The target was a PqqD family protein from Sulfolobaceae: MELKKRIKLKEEKFGVVVFDTETEKVFVTNNIGKEIIEKLKEGKNLNQIVDELVKEYEEDSEQIRKDVNEFIEQLKKMDLVKE

The starting binder was an antibody Fv: VH: DVQLQESGPSLVKPSQTLSLTCSVTGDTKGIPAWSWIRKFPGNRLEYMGYVFPYDLTDYNPSLKSRISITRDTSKNQYYLDLNSVTTEDTATYYCANRKLEYWGQGTLVTVSA VL: DIVLTQSPATLSVTPGNSVSLSCRASQSVGNKLHWYQQKSHESPRLLIKAASTLVSGIPSRFSGSGSGTDFTLSINSVETEDFGMYFCQQSLDDIGTFGGGTKLEIK

The two are predicted to dock like this:
Amino acid sequence: MELKKRIKLKEEKFGVVVFDTETEKVFVTNNIGKEIIEKLKEGKNLNQIVDELVKEYEEDSEQIRKDVNEFIEQLKKMDLVKE
Amino acid sequence: DVQLQESGPSLVKPSQTLSLTCSVTGDTKGIPAWSWIRKFPGNRLEYMGYVFPYDLTDYNPSLKSRISITRDTSKNQYYLDLNSVTTEDTATYYCANRKLEYWGQGTLVTVSA
Amino acid sequence: DIVLTQSPATLSVTPGNSVSLSCRASQSVGNKLHWYQQKSHESPRLLIKAASTLVSGIPSRFSGSGSGTDFTLSINSVETEDFGMYFCQQSLDDIGTFGGGTKLEIK
Repeated sequence: MELKKRIKLKEEKFGVVVFDTETEKVFVTNNIGKEIIEKLKEGKNLNQIVDELVKEYEEDSEQIRKDVNEFIEQLKKMDLVKE
Repeated sequence: DVQLQESGPSLVKPSQTLSLTCSVTGDTKGIPAWSWIRKFPGNRLEYMGYVFPYDLTDYNPSLKSRISITRDTSKNQYYLDLNSVTTEDTATYYCANRKLEYWGQGTLVTVSA
Repeated sequence: DIVLTQSPATLSVTPGNSVSLSCRASQSVGNKLHWYQQKSHESPRLLIKAASTLVSGIPSRFSGSGSGTDFTLSINSVETEDFGMYFCQQSLDDIGTFGGGTKLEIK
């Protein structure tokens, strides 16, 4: 799973702005979404992303997995990622 | 309809900064990003770069160290700054939307000692 | 960089005849190839987008074809107002490149 190459990112204090250069639409997310996007850019898979966030935030792994899955599904719905 | 108009100096000395303004009027709904293009003597066109909301920019790599494109959306104005110009920057400068569907009339800028 | 090579550099034609202008890309650009007209002392005008889509308001004598690396702009029955420069431009790259142009002139 990876971000489409046409996507541009701008880091902001609140998170990250995601720009689709094809549709000219923008998606804005918070700092957790920013971390997920950074890990996707690093080539990490879903399990790796969840494992790292669980370690970092010391939260329930099932809740983090659910939140990561929901975010990834949101990216898929907006056609921002490819398998 | 959208109208674009370039303004700025027609003569700039080498090593100075070339600064141009694009003023946009009309219906800009659905047009979020604005660009600068130039045409050299001899009819060679070059896409210089663009600015998008949240000040996202992308620049032609050949200009990346010298170019800045900025915006003031309250005025519907977009700006080009090109630093350290040489005579090779002499061209007609156009502003346009990012997808190059609407163009200004162009302004000739000569860089000369 | 994706290089667009336009040929011929100059094309002389008598009004009423039909012409074809070529644009060749150094690598595939899919359908992300656009055609512009620029007459003397005017700004470029978009004629054809996405290889073959005629822009609203452009006369139907203009048409575009091709995909990948080889593209053609056709003008059926050239009119006197059609003389000027023609450029192709690719948008596969975020900062796209232009071809060197074809000058269409009266024979």

The site lay on target strands carrying K8, K10, V17, F19, E24, V26 and V28, together with nearby loops that included T21 and E22. It combined a hydrophobic patch around F19 with basic and acidic side chains. Here, target residues have no prefix, while H: and L: mark the binder's heavy and light chains, numbered sequentially rather than by an antibody scheme. All structures and binding effects were predicted, and none was measured.

In the starting model, CDR-H2 covered the hydrophobic patch, CDR-H3 reached toward E24, and L:K32 paired with E22. H:D58 and L:D94 formed salt bridges with K8. Each trial was built on and compared with the baseline, meaning the best design up to that point.

Trial 1 substituted R to H at position H:98 in CDR-H3. The arginine had rested against F19 and T21, hydrogen-bonded to the T21 backbone and formed a salt bridge with E24. For this variant, predicted binding improved, and it became the baseline. The histidine stayed against F19 and T21, gave up the backbone bond and met E24 through a hydrogen bond. Elsewhere, H:P53 reached V26 and L:D94 reached T21. A compact ring may have let the neighboring loops settle closer while still giving E24 a polar partner.

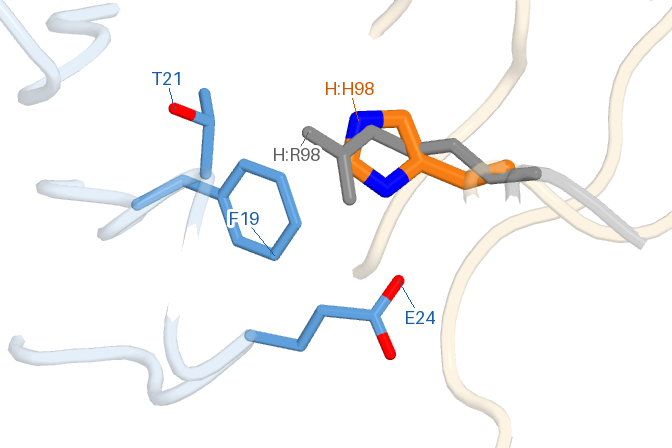
R to H at position H:98 beside F19, T21 and E24, with the old side chain gray, the new one orange and target residues blue. Only one of the repeated predictions is pictured each time, with dashes for its possible hydrogen bonds; the text goes by what most predictions agree on, which may be fewer bonds.

Trial 2 combined F to L at position H:52, L to W at position H:56 and D to S at position L:94. H:F52 had touched K10 and F19, H:L56 had touched K10 and V17, and L:D94 had lain against T21. The combination seemed to hurt modelled binding badly and was dropped. The variant could not be placed reliably, so its contacts were unknown. Losing the ring beside F19 or crowding the site with tryptophan could have contributed, but the effects were not separable.

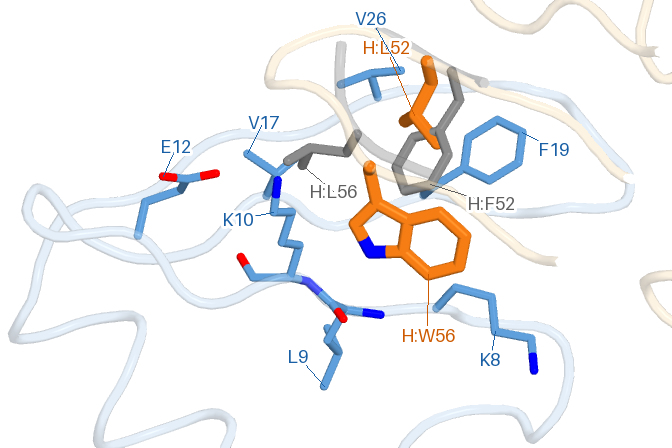
L to W at position H:56 and F to L at position H:52, with target residues including K10, V17 and F19.

Trial 3 made Y to R at position H:50, K to R at position L:32 and D to G at position L:94. The old residues had, respectively, leaned on F19, paired with E22 and touched T21. Compared with the baseline, this binder showed a large loss of predicted affinity and was set aside. No dependable complex emerged. Placing a charge beside hydrophobic F19 was a plausible cost, though either light-chain substitution might also have mattered.

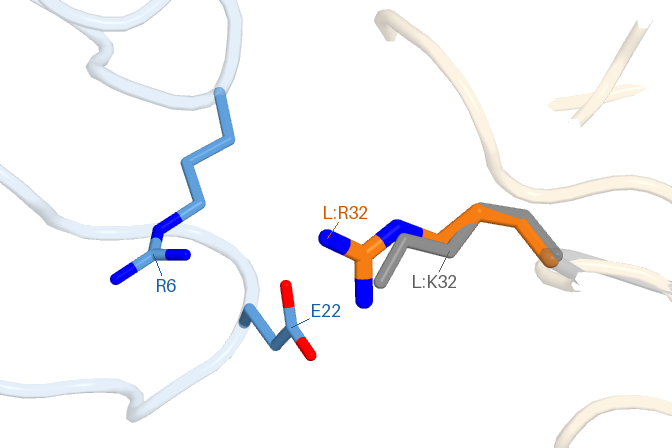
K to R at position L:32, laid onto the baseline pose near R6 and E22.

Trial 4 changed L to V at position H:56, where the leucine had contacted K10 and V17. With this substitution, computed affinity was roughly preserved, and the baseline kept its leucine. Valine touched K10 and F19. H:P53 moved from V26 to F19, H:Y54 also reached F19, and L:S91 gained a backbone hydrogen bond with R6. The contacts of H:K99 with the E22 backbone and of L:D94 with T21 disappeared, so gains and losses may have cancelled.

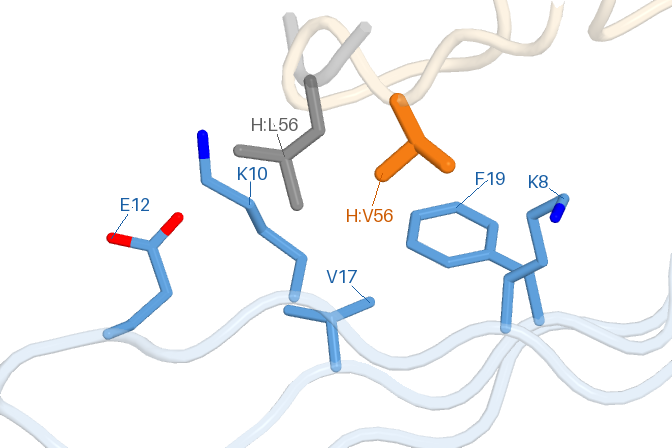
L to V at position H:56, with K8, K10, E12, V17 and F19.

Trial 5 substituted F to P at position H:52, whose ring had lain against K10 and F19. For the proline variant, binding was predicted to deteriorate, and phenylalanine stayed. The model gave no trustworthy placement. Proline both removes an aromatic surface and restricts the backbone, and either could have disturbed the fit of CDR-H2.

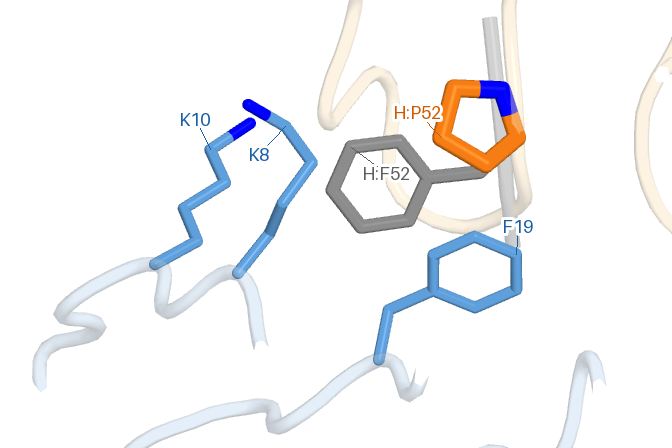
F to P at position H:52, with K8, K10 and F19.

Trial 6 changed P to Y at position H:53, where the proline had touched V26. The substitution appeared to weaken computed binding and was not kept. Tyrosine still touched V26, and H:F52 now did too, so the contacts did not explain the decline. Proline may have helped hold the loop in a suitable shape.

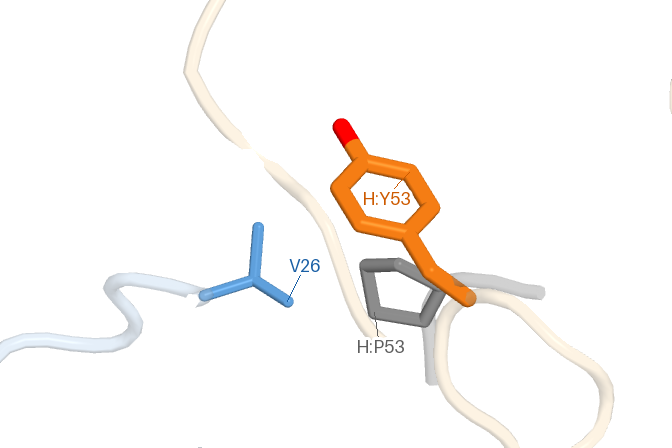
P to Y at position H:53, beside V26.

Trial 7 made P to R at position H:32 in CDR-H1, where the proline had rested on E24. Relative to the baseline, the arginine variant showed a steep fall in expected affinity and was discarded. Its binding geometry was uncertain. Although arginine could in principle pair with E24, its length or charge may have been hard to accommodate where H:H98 and H:K99 already approached that glutamate.

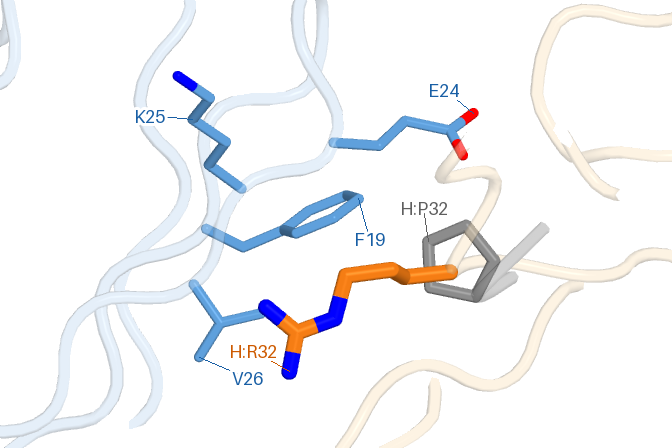
P to R at position H:32, with F19, E24, K25 and V26.

Trial 8 substituted Y to L at position H:50, where the tyrosine had contacted F19. With leucine there, predicted affinity dropped sharply, and tyrosine was retained. No reliable arrangement was found. Hydrophobic character alone was apparently insufficient. Together with trial 3, this suggested that the tyrosine itself mattered, either against F19 or as a support for the surrounding loops.

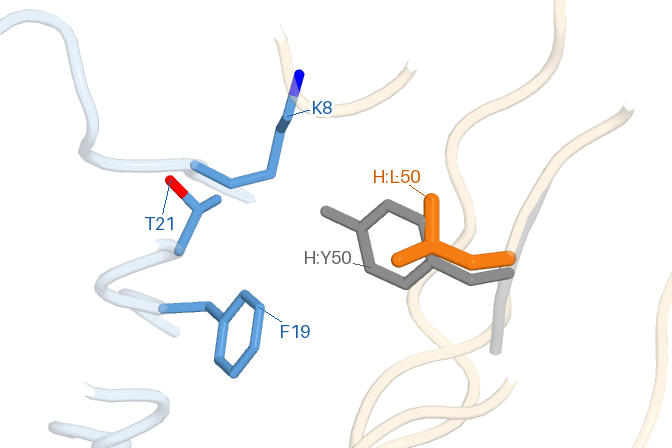
Y to L at position H:50, laid onto the baseline pose with K8, F19 and T21.

Trial 9 combined L to Y at position H:56, L to Y at position L:92 and D to E at position L:93. H:L56 had touched K10 and V17, while neither CDR-L3 residue had a persistent target contact. For this variant, modelled binding improved, and all three substitutions entered the baseline. H:Y56 lay against K8, K10 and F19, and the new light-chain residues still made no steady contact. The H:D58 salt bridge with K8, the H:K99 bond to the E22 backbone and the L:D94 contact with T21 were lost. A tyrosine ring can cover both lysine stems and a neighboring phenylalanine, which made H:Y56 a plausible contributor, but it was not tested alone.

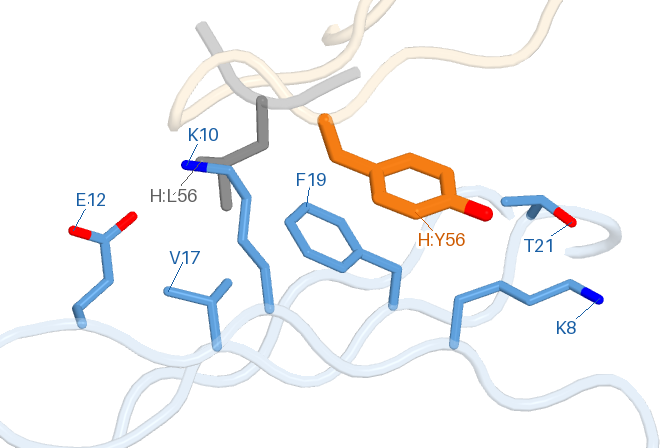
L to Y at position H:56, with target residues including K8, K10, V17 and F19.

Trial 10 made F to D at position H:52, D to L at position H:55 and K to R at position H:99. In this baseline, H:F52 had sat against F19, T21 and E24, H:D55 had only grazed K10, and H:K99 had leaned on E24. The set seemed to damage predicted binding severely and was rejected. The complex was too uncertain to read. Aspartate would have put a negative charge beside F19 and acidic E24, a likely penalty, although the other substitutions could have shared the cost.

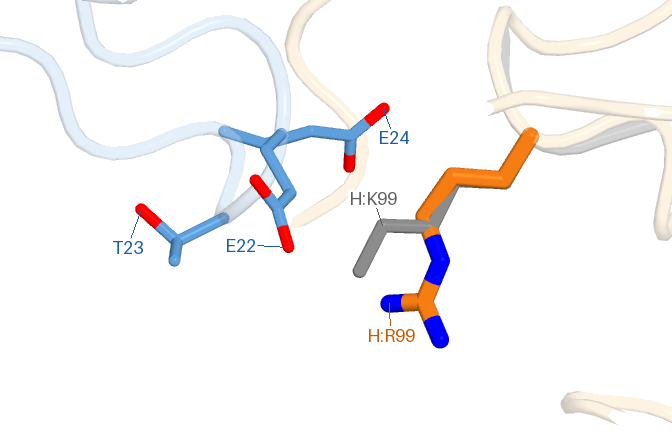
K to R at position H:99, laid onto the baseline pose with E22, T23 and E24.

Trial 11 changed S to E at position L:91 in CDR-L3, where the serine had made no lasting contact with the target. Compared with the baseline, the glutamate variant showed a gain in predicted affinity and was carried forward. L:E91 formed a salt bridge and a backbone hydrogen bond with R6. L:D94 also paired with R6, L:Y92 reached K5, and H:K99 recovered its bond to the E22 backbone. The longer, acidic side chain probably anchored CDR-L3 to this basic target loop and brought its neighbors within reach.

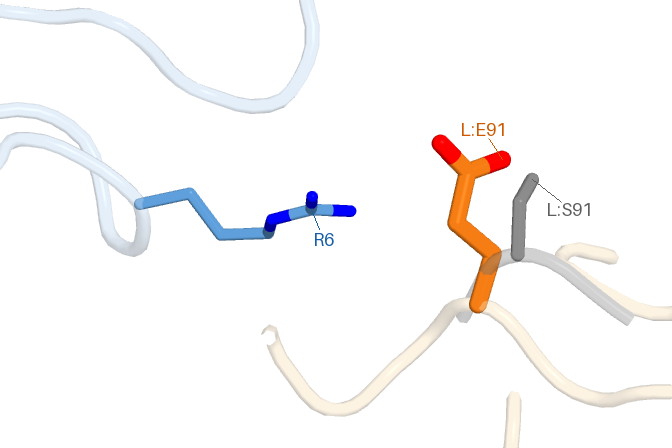
S to E at position L:91, beside R6.

Trial 12 combined F to L at position H:52, Y to G at position H:56 and E to P at position L:91. H:F52 had contacted F19, T21 and E24, H:Y56 had covered K8, K10 and F19, and L:E91 had held R6. With these substitutions, computed affinity fell far, and the baseline stood. The model did not settle on a credible complex. Stripping aromatic cover from F19 while removing a charge partner of R6 probably weakened separate parts of the interface at once.

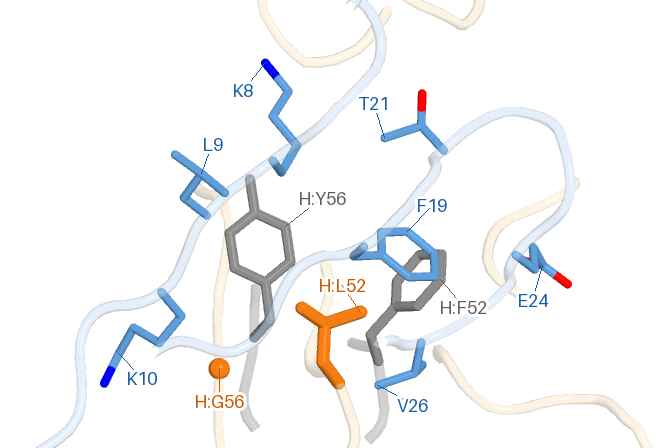
F to L at position H:52 and Y to G at position H:56, with target residues including K8, K10, F19, T21 and E24.

Trial 13 substituted P to I at position H:32, where the proline had remained against E24. For the isoleucine variant, binding was predicted to persist about unchanged, and proline stayed in the baseline. Isoleucine made the same contact. Read alongside trial 7, this suggested that the position could do without proline's ring and tolerated a moderate nonpolar side chain better than a long, charged one.

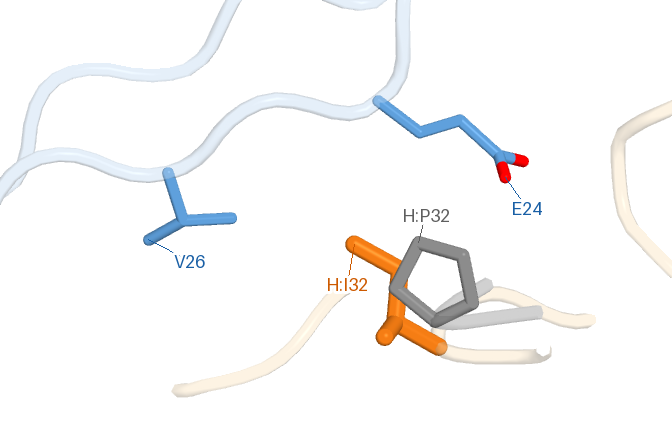
P to I at position H:32, with E24 and V26.

Trial 14 made Y to F at position H:54, Y to L at position H:56 and E to R at position L:91. H:Y54 had touched V17 and V28 and made a backbone hydrogen bond with K10. H:Y56 had lain on K8, K10 and F19, and L:E91 had paired with R6. The combination seemed to hurt modelled binding and was not adopted. H:F54 kept the tyrosine's contacts and added F14 and F19, while H:L56 touched K8 and F19 but missed K10. L:R91 had no stable contact, L:Y92 left K5, and H:K99 lost the E22 backbone. Renewed bonds from H:D58 to K8 and from H:H98 to the T21 backbone did not compensate. Charge reversal beside R6 was a likely cause, though it was not isolated.

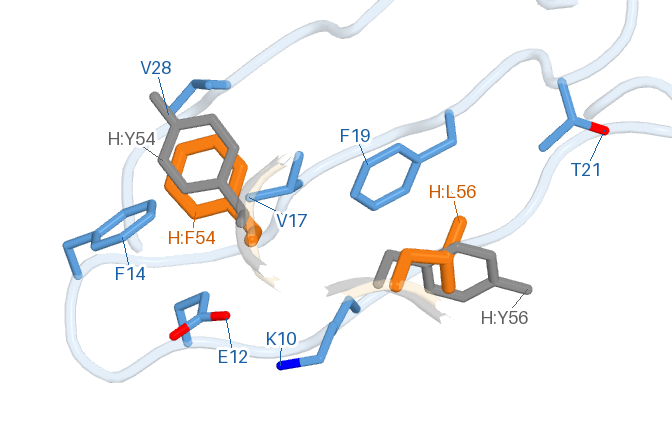
Y to F at position H:54 and Y to L at position H:56, with target residues including K10, F14, V17, F19 and V28.

Trial 15 combined Y to L at position H:56, K to Y at position L:32 and E to D at position L:93. H:Y56 had covered K8, K10 and F19, L:K32 had formed a salt bridge with E22, and L:E93 had just brushed R6. Against the baseline, this binder showed a large loss of expected affinity and was dropped. Its pose shifted. H:L56 touched K10 and V17, L:Y32 lay against R6 and E22 with a hydrogen bond to the latter, and L:D93 made no steady contact. H:F52 left T21 and E24 for K10, and H:Y54 lost its backbone bond with K10, although H:Y50 reached F19 and H:P53 reached V26. Losing the E22 salt bridge and the H:56 ring together may have let the Fv slide into a poorer fit.

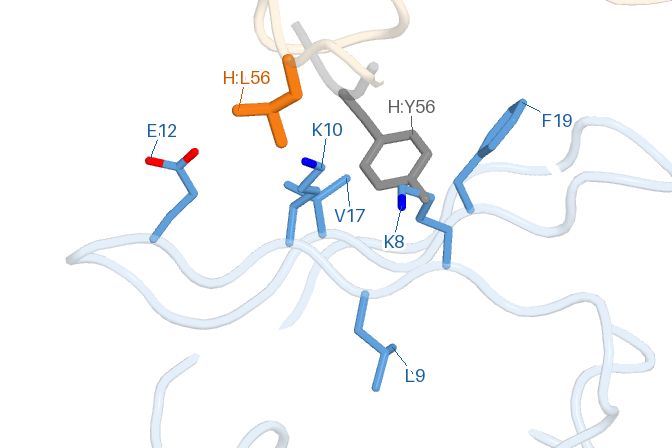
Y to L at position H:56, with target residues including K8, K10, V17 and F19.

The best design was the baseline established in trial 11: VH: DVQLQESGPSLVKPSQTLSLTCSVTGDTKGIPAWSWIRKFPGNRLEYMGYVFPYDYTDYNPSLKSRISITRDTSKNQYYLDLNSVTTEDTATYYCANHKLEYWGQGTLVTVSA VL: DIVLTQSPATLSVTPGNSVSLSCRASQSVGNKLHWYQQKSHESPRLLIKAASTLVSGIPSRFSGSGSGTDFTLSINSVETEDFGMYFCQQEYEDIGTFGGGTKLEIK

It carried R to H at position H:98, L to Y at position H:56, S to E at position L:91, L to Y at position L:92 and D to E at position L:93. Its predicted binding was far better than that of the starting Fv, and its interface was modelled with moderate confidence.

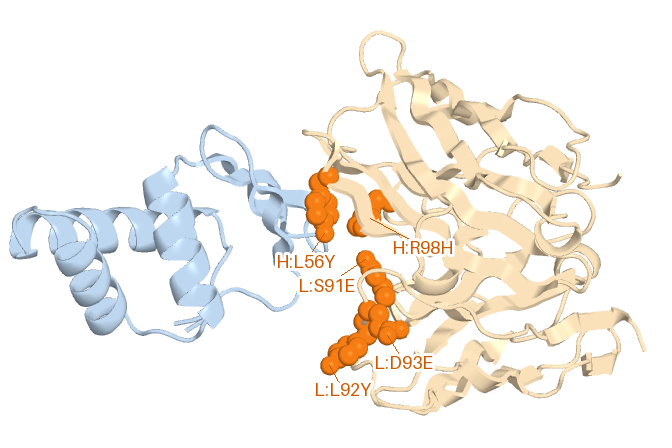
The whole final complex, with the target pale blue, the binder pale orange and the side chains that differ from the start as orange spheres.

Overall, the predictions favored aromatic cover over the target's strands, with polar partners on either side. H:F52 and H:Y56 covered F19, with H:Y56 also lying along K8 and K10. H:Y54 covered V17 and V28 and made a backbone hydrogen bond with K10. On the acidic side, histidine was preferred to arginine at H:98, and the best model kept H:K99 against E24 and L:K32 paired with E22. On the basic loop, glutamate at L:91 was favored as a partner for R6, supported by L:D94, with L:Y92 against K5. H:H98 and L:E91 had the clearest evidence, since each improved predicted binding as a lone substitution.

The predictions also favored keeping H:Y50 and H:P53, even though neither made a steady target contact in the best model, and either proline or isoleucine at H:32. They disfavored arginine at H:32 and every variant that replaced H:F52. Combinations that removed H:Y56, L:E91 or L:K32 also lost predicted affinity, although the separate costs remained unresolved.